Fitting a nanobody to a deazaflavin-dependent nitroreductase

This site on a deazaflavin-dependent nitroreductase poses a mixed chemical problem. Aromatic and aliphatic side chains lie beside strand and loop backbone, so a binder has to cover greasy surface without leaving buried polar groups unpartnered. All structures and binding changes described here are computed, not measured.

The target sequence is: MSDFNKDIIEEFRTNNGTVSAMGFGRALVLVHSVGAKSGEPRINPLVALRDEDGWLIPASAGGSPKNPAWYYNLVAQPAIEIEYADDEGGISTAKVSARELTGAERDAAWKRFEERSEGFAKYQETAGDRVIPVFRLDPR

The starting nanobody is: QLQLVESGGGLVQAGGSLRLSCTASGSNLSEGWFRQGPGKEREFVAVIDGDNGSTYYVDSVKGRFTISRDNAKNTLYLQMNSLKSEDTAVYYCAAFDYFDVGAPYWGKGTRVTVSS

Co-folded model of the target and the binder:
């Protein structure tokens, strides 16, 4: 798999959670999950929206009609840890529970993602019948 | 449904230039180029942000390669100048979800051979 993913994780960890590539700044979280089939640890660098004491992440997969693999990991084992860029200029970790949002709560979160990325609104069209899931990472 | 089709590969002498193209349908994603040399893992080359057009390059190609996009044609380009033998590889077009950059969608690849 992509050296880009590895480069992003390395910059995150060596630059106090700040990633200049693609203008991510301090918006990334490193999601640590367990492979649903393999049981092996996985790390995904994801852009998250801060939501009070938690975070929002979308399983958009670029508008693919299929969910990303990490979606299934979080459904199978929602008690996870994340690394995030903290408000003190460093990196912190958090134990969180991944909760898939439904109904009005999901729709409100989706609008926030649309506001953050102009191209995001089209993902639901290309995803077809797949309603793109949104997780809230609730502190635990 | 996202489809990525690369073209423009070929044989070129060291010091020469080549322009790769990639047509992408049905997406407004950030897009990039990767390459896989003989016996090597696929490595990142360049990416362009789908929203603001910002670019990022691996150090080994900075100043020689330029990534660009023609939105009217849904076409991504990689202009490769001052080619070196170590640039020999299969070049893959990739598309990224901004929120999940670690899971790109791949094209089938186009071969570039740089002879000395």

Numbering runs sequentially along each chain, not by an antibody scheme. Each variant is made from the template, meaning the best design so far, and compared with it.

Bearing the D100G substitution, the binder is predicted to bind less strongly. Its Asp100 lies against target Leu46 and Trp70 and hydrogen bonds to the tryptophan. Glycine removes that side chain and loosens the backbone, either of which could explain why the variant cannot be placed reliably. Asp100 stays.

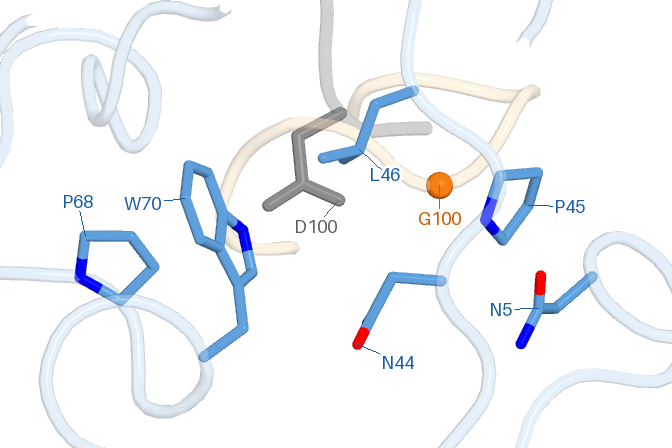
D100G overlaid on the template's pose, with the old side chain gray, the new residue orange and target residues, including Leu46 and Trp70, blue. Throughout, dashed lines are the polar contacts of just the one model drawn; a bond that most other predictions lack is treated as absent in the text.

Against the target, the form with L29I, S30G and Y98T is expected to perform worse than the template. Binder Leu29 originally meets target Gly62 and Tyr123, Ser30 grazes target Met22, and Tyr98 covers target Phe24 and Val47. No dependable pose emerges afterward. Losing the aromatic ring is a plausible cause, but the substitutions are not tested separately, and all are dropped.

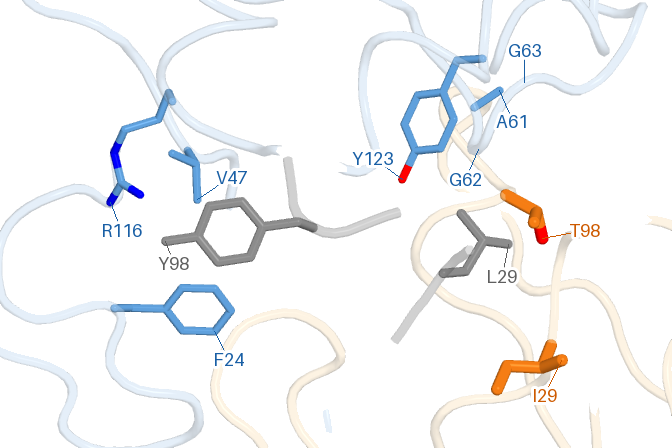
Y98T and L29I overlaid on the template's pose, near target Phe24, Val47, Gly62 and Tyr123.

If V101P goes ahead, the template is predicted to be outperformed by a wide margin. Binder Val101 touches target Ile8, Phe24 and Pro45, and proline keeps Ile8 and Phe24. Elsewhere, binder Phe44 and Tyr56 gain target Met22, while binder Phe44 and Phe96 leave target Phe4. Such exchanges hardly explain so large a gain; proline may hold the loop in a shape that suits the site. This becomes the template.

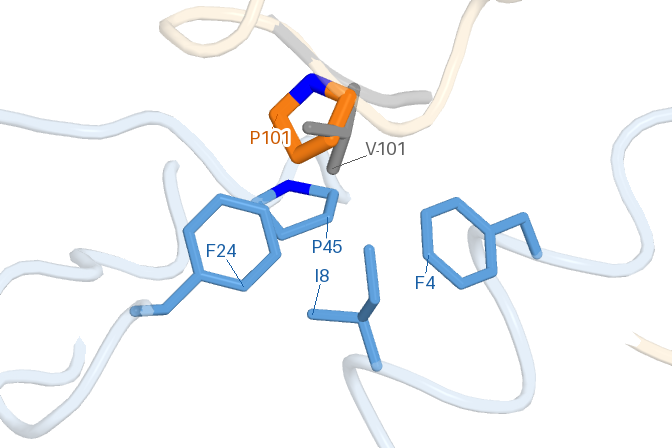
V101P beside target Phe4, Ile8, Phe24 and Pro45.

If Y56L were made, predicted binding would be compromised. Binder Tyr56 rests on target Met22 and Gly23, whereas leucine finds no lasting partner, probably because it lacks the ring's reach and flat face. Binder Phe96 regains target Phe4, evidently without compensating, so Tyr56 is retained.

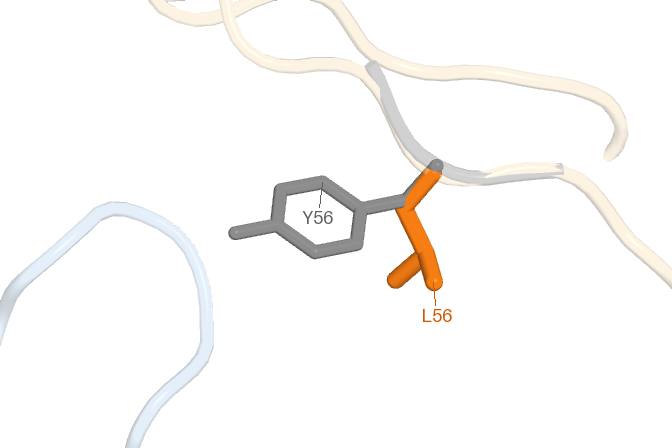
Y56L with the old binder overlaid on the new pose and no target residue near enough to draw.

Bearing F96I and F99W, the binder is modelled as binding more strongly. Its position 96 touches target Met22 either way. Trp99 preserves the backbone hydrogen bond to target Val47 and the packing against Val47, Pro58, Phe113 and Phe120, while exchanging Ser117 for Leu49 and Arg116. The larger indole may fill this mostly hydrophobic pocket better, although its effect cannot be separated from that of Ile96. Both substitutions are carried forward.

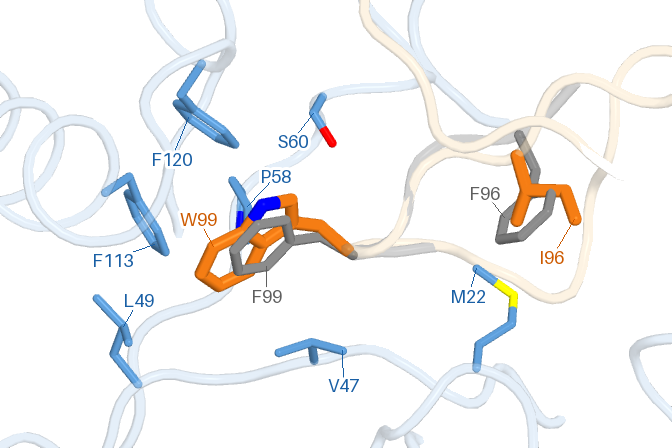
F99W and F96I with target Met22, Val47, Leu49, Pro58, Phe113 and Phe120.

The form with D100G and G102Y is predicted to perform far worse than the template. The binder again gives up the side chain that meets target Leu46 and Trp70. It also acquires a bulky ring where Gly102 only skims target Ser2, Asn5, Ile8 and Pro45. Crowding there could add to the damage, but without a trustworthy pose that remains a guess. Neither is kept.

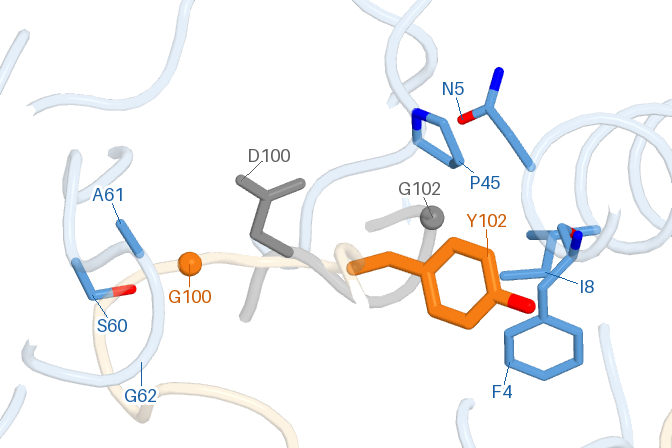
D100G and G102Y overlaid on the template's pose, near target Phe4, Asn5, Ile8 and Pro45.

If A103T goes ahead, the template is expected to be roughly matched. Neither alanine nor threonine at this binder position holds a steady contact, so the added hydroxyl and methyl seem to have little to do. Binder Tyr105 stops packing against target Ala61 at no evident cost. Ala103 remains.

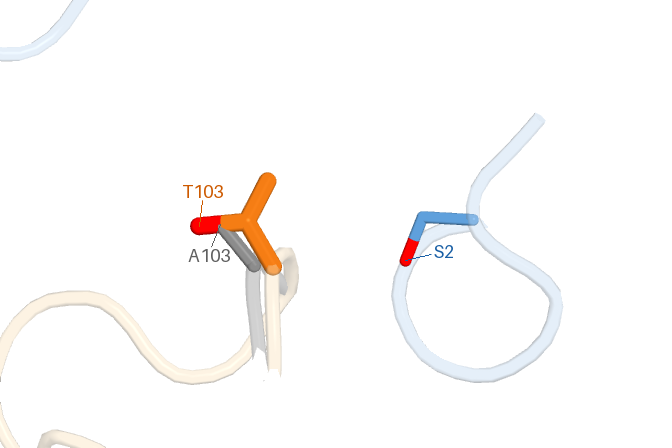
A103T near target Ser2.

If S30T, Y98L and D100I were made, modelled binding would be severely compromised. Binder Ser30 only brushes target Met22, but Tyr98 supplies a ring against target Phe24 and Val47, and Asp100 a hydrogen bond to target Trp70. The aliphatic replacements can offer neither, and the variant has no convincing placement. The loss cannot be assigned to any one substitution, and the template stands.

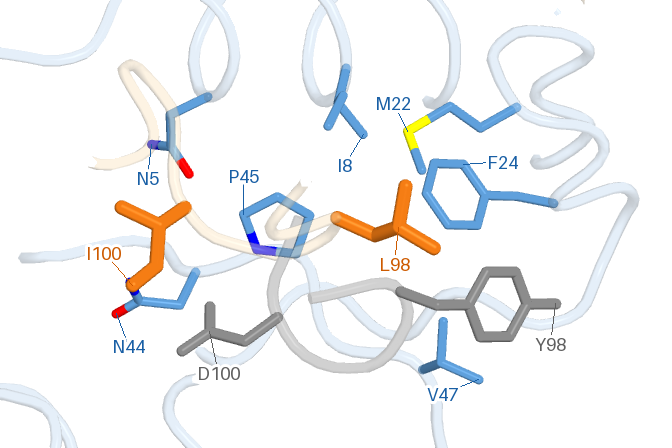
Y98L and D100I overlaid on the template's pose, near target Phe24, Asn44, Pro45 and Val47.

Bearing D100F, the binder is predicted to bind with about the same strength. The hydrogen bond to target Trp70 disappears, but the phenyl ring spreads across target Asn44, Leu46, Pro68 and Trp70. Broader packing apparently makes up for the polar interaction, which glycine could not do. The charge therefore seems dispensable, though with no gain the template keeps Asp100.

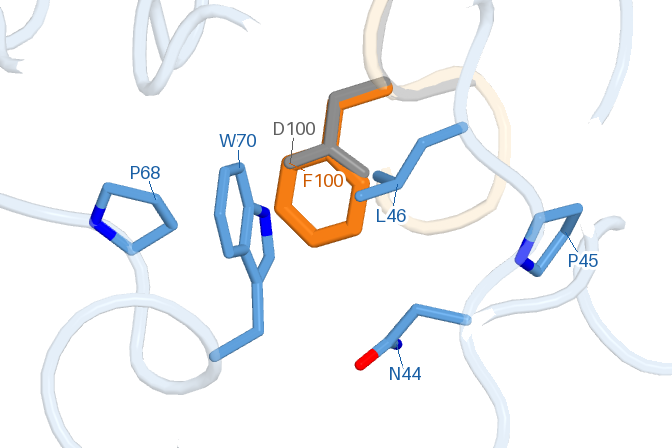
D100F among target Asn44, Leu46, Pro68 and Trp70.

Against the target, the D49R form is computed to perform better than the template. Binder Asp49 has no persistent contact at this stage, while arginine reaches target Met22. Its long aliphatic stem probably suits methionine better than a short carboxylate does. The gain comes even though binder Asp51 loses its hydrogen bond to target Ser117, and Arg49 joins the template.

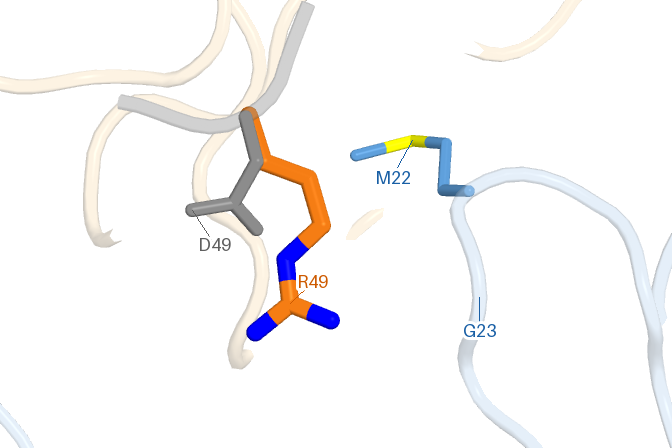
D49R beside target Met22 and Gly23.

If G50W goes ahead, the variant is predicted to be about level with the template. Binder Gly50 has no regular partner, whereas tryptophan lies against target Glu118 and Gly119, and binder Pro104 picks up target Phe4. The extra contact brings no clear benefit, perhaps because a charged loop offers an indole little hydrophobic surface. Gly50 is kept.

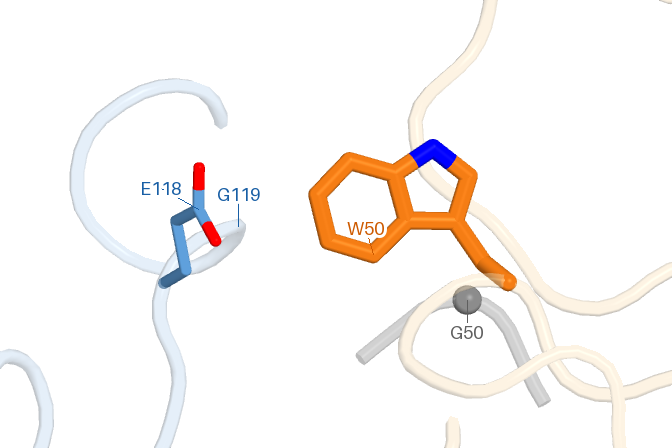
G50W beside target Glu118 and Gly119.

If V47M were made in the binder, binding would be expected to weaken. Both valine and methionine touch target Met22, so the contacts do not explain the difference. A compact, branched side chain may simply cost less to immobilize than a flexible one. The binder retains Val47.

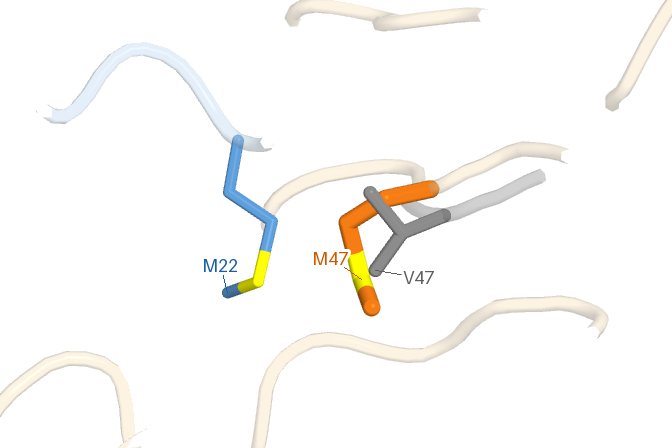
Binder substitution V47M beside target Met22.

Bearing P101W, the binder is predicted to bind far less strongly. Its Pro101 sits against target Ile8 and Phe24, and with tryptophan no credible pose is found. The substitution both releases proline's backbone restraint and adds bulk where there may be little room. Pro101 stays.

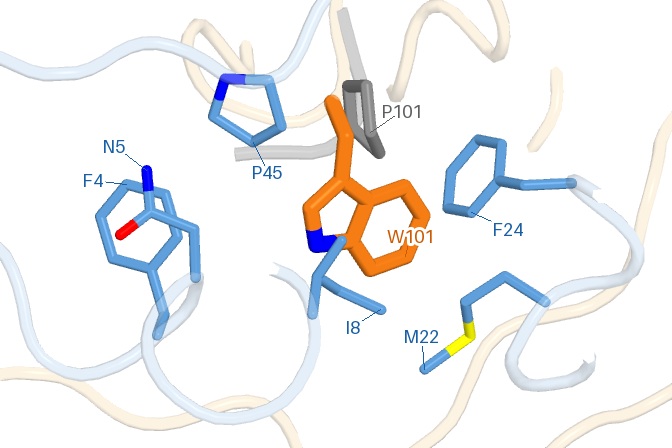
P101W with target Phe4, Ile8, Phe24 and Pro45.

The form with N28T, E31L and P104I performs better than the template in the prediction. Binder residue 28 moves from target Gly119 to Lys122, and Ile104 settles against target Phe4, which proline only grazed. Binder Gly102 gains a backbone hydrogen bond to target Asn5, and binder Ala103 meets target Ala61. Position 31 makes no consistent contact before or after. Better coverage of the target's N-terminal helix is an attractive explanation, but the credit belongs to the set, and all three are adopted.

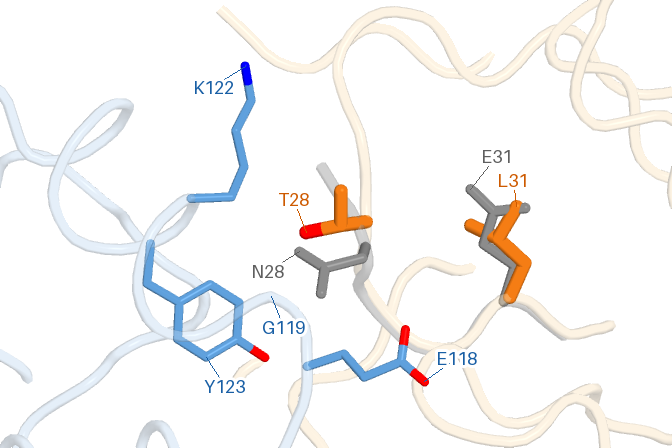
N28T and E31L near target Glu118, Gly119, Lys122 and Tyr123.

If D51Y, W99P and P101T go ahead, the template is expected to remain much the better binder. Pro99 has no amide hydrogen to donate; it loses the backbone bond to target Val47 and, of the whole pocket, touches only that residue. Thr101 merely brushes target Asn5, where proline met Phe4, Ile8 and Phe24. Tyr51 gains packing and backbone hydrogen bonds at target Ser117 and Gly119, where aspartate scarcely reached Ser117. The pose shifts, however, and among other losses binder Asp97 no longer bonds to target Ser60. Disruption of the long loop probably outweighs the local gain, and the set is discarded.

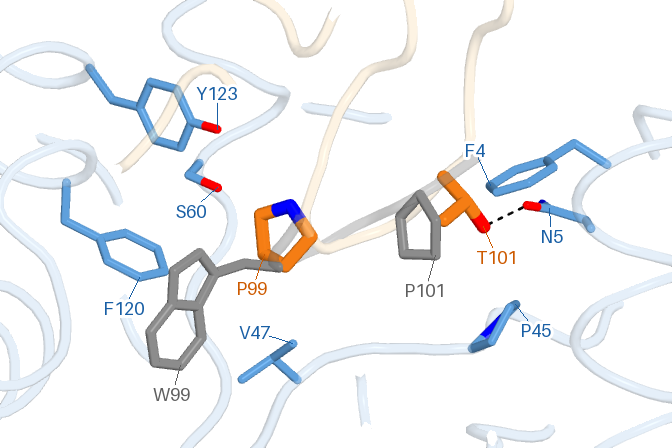
W99P and P101T with target Phe4, Asn5, Val47 and Phe120.

If A103T were made on the present template, predicted binding would be essentially untouched. Binder Ala103 now contacts target Ala61, but threonine simply does the same, with no new hydrogen bond. Alanine is retained.

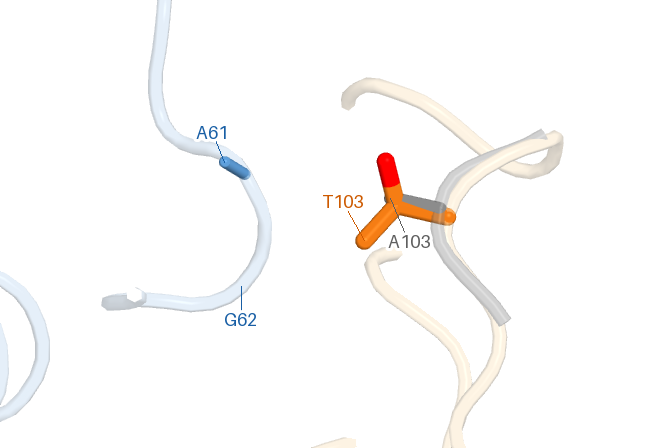
A103T beside target Ala61 and Gly62.

The best design overall carries N28T, E31L, D49R, F96I, F99W, V101P and P104I. It has a confidently modelled interface and is predicted to bind far better than the starting nanobody.

Its sequence is: QLQLVESGGGLVQAGGSLRLSCTASGSTLSLGWFRQGPGKEREFVAVIRGDNGSTYYVDSVKGRFTISRDNAKNTLYLQMNSLKSEDTAVYYCAAIDYWDPGAIYWGKGTRVTVSS

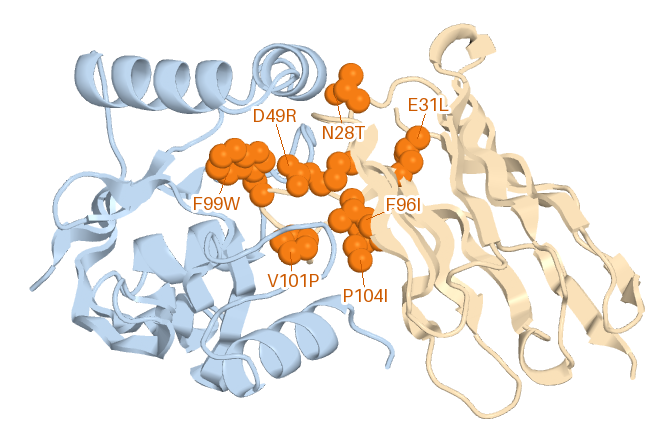
The final complex, with the target pale blue, the binder pale orange and side chains that differ from the start as orange spheres.

The predictions favor an interface carried by binder residues 96 to 105. They prefer a large aromatic at 99, seated among target Leu49, Pro58, Phe113 and Phe120 with its backbone bonded to target Val47, and a compact, rigid proline at 101 against target Phe4, Ile8 and Phe24. Binder Tyr98 covers target Phe24 and Val47, while Asp97, never varied, hydrogen bonds to target Ser60, Tyr123 and the backbone of Ala61 and Gly62. Position 100 appears to need a side chain that engages target Leu46 and Trp70, with aspartate and phenylalanine serving about equally.

Around that loop, the favored binder surrounds target Met22 with its own Val47, Arg49, Tyr56 and Ile96, and offers target Phe4 hydrophobic partners at 34, 44 and 104. The predictions argue against glycine at 100, tryptophan at 101, leucine at 56 and methionine at 47. On the less direct evidence of combined substitutions, they also discourage removing the ring at 98, putting proline at 99 or adding bulk at 102.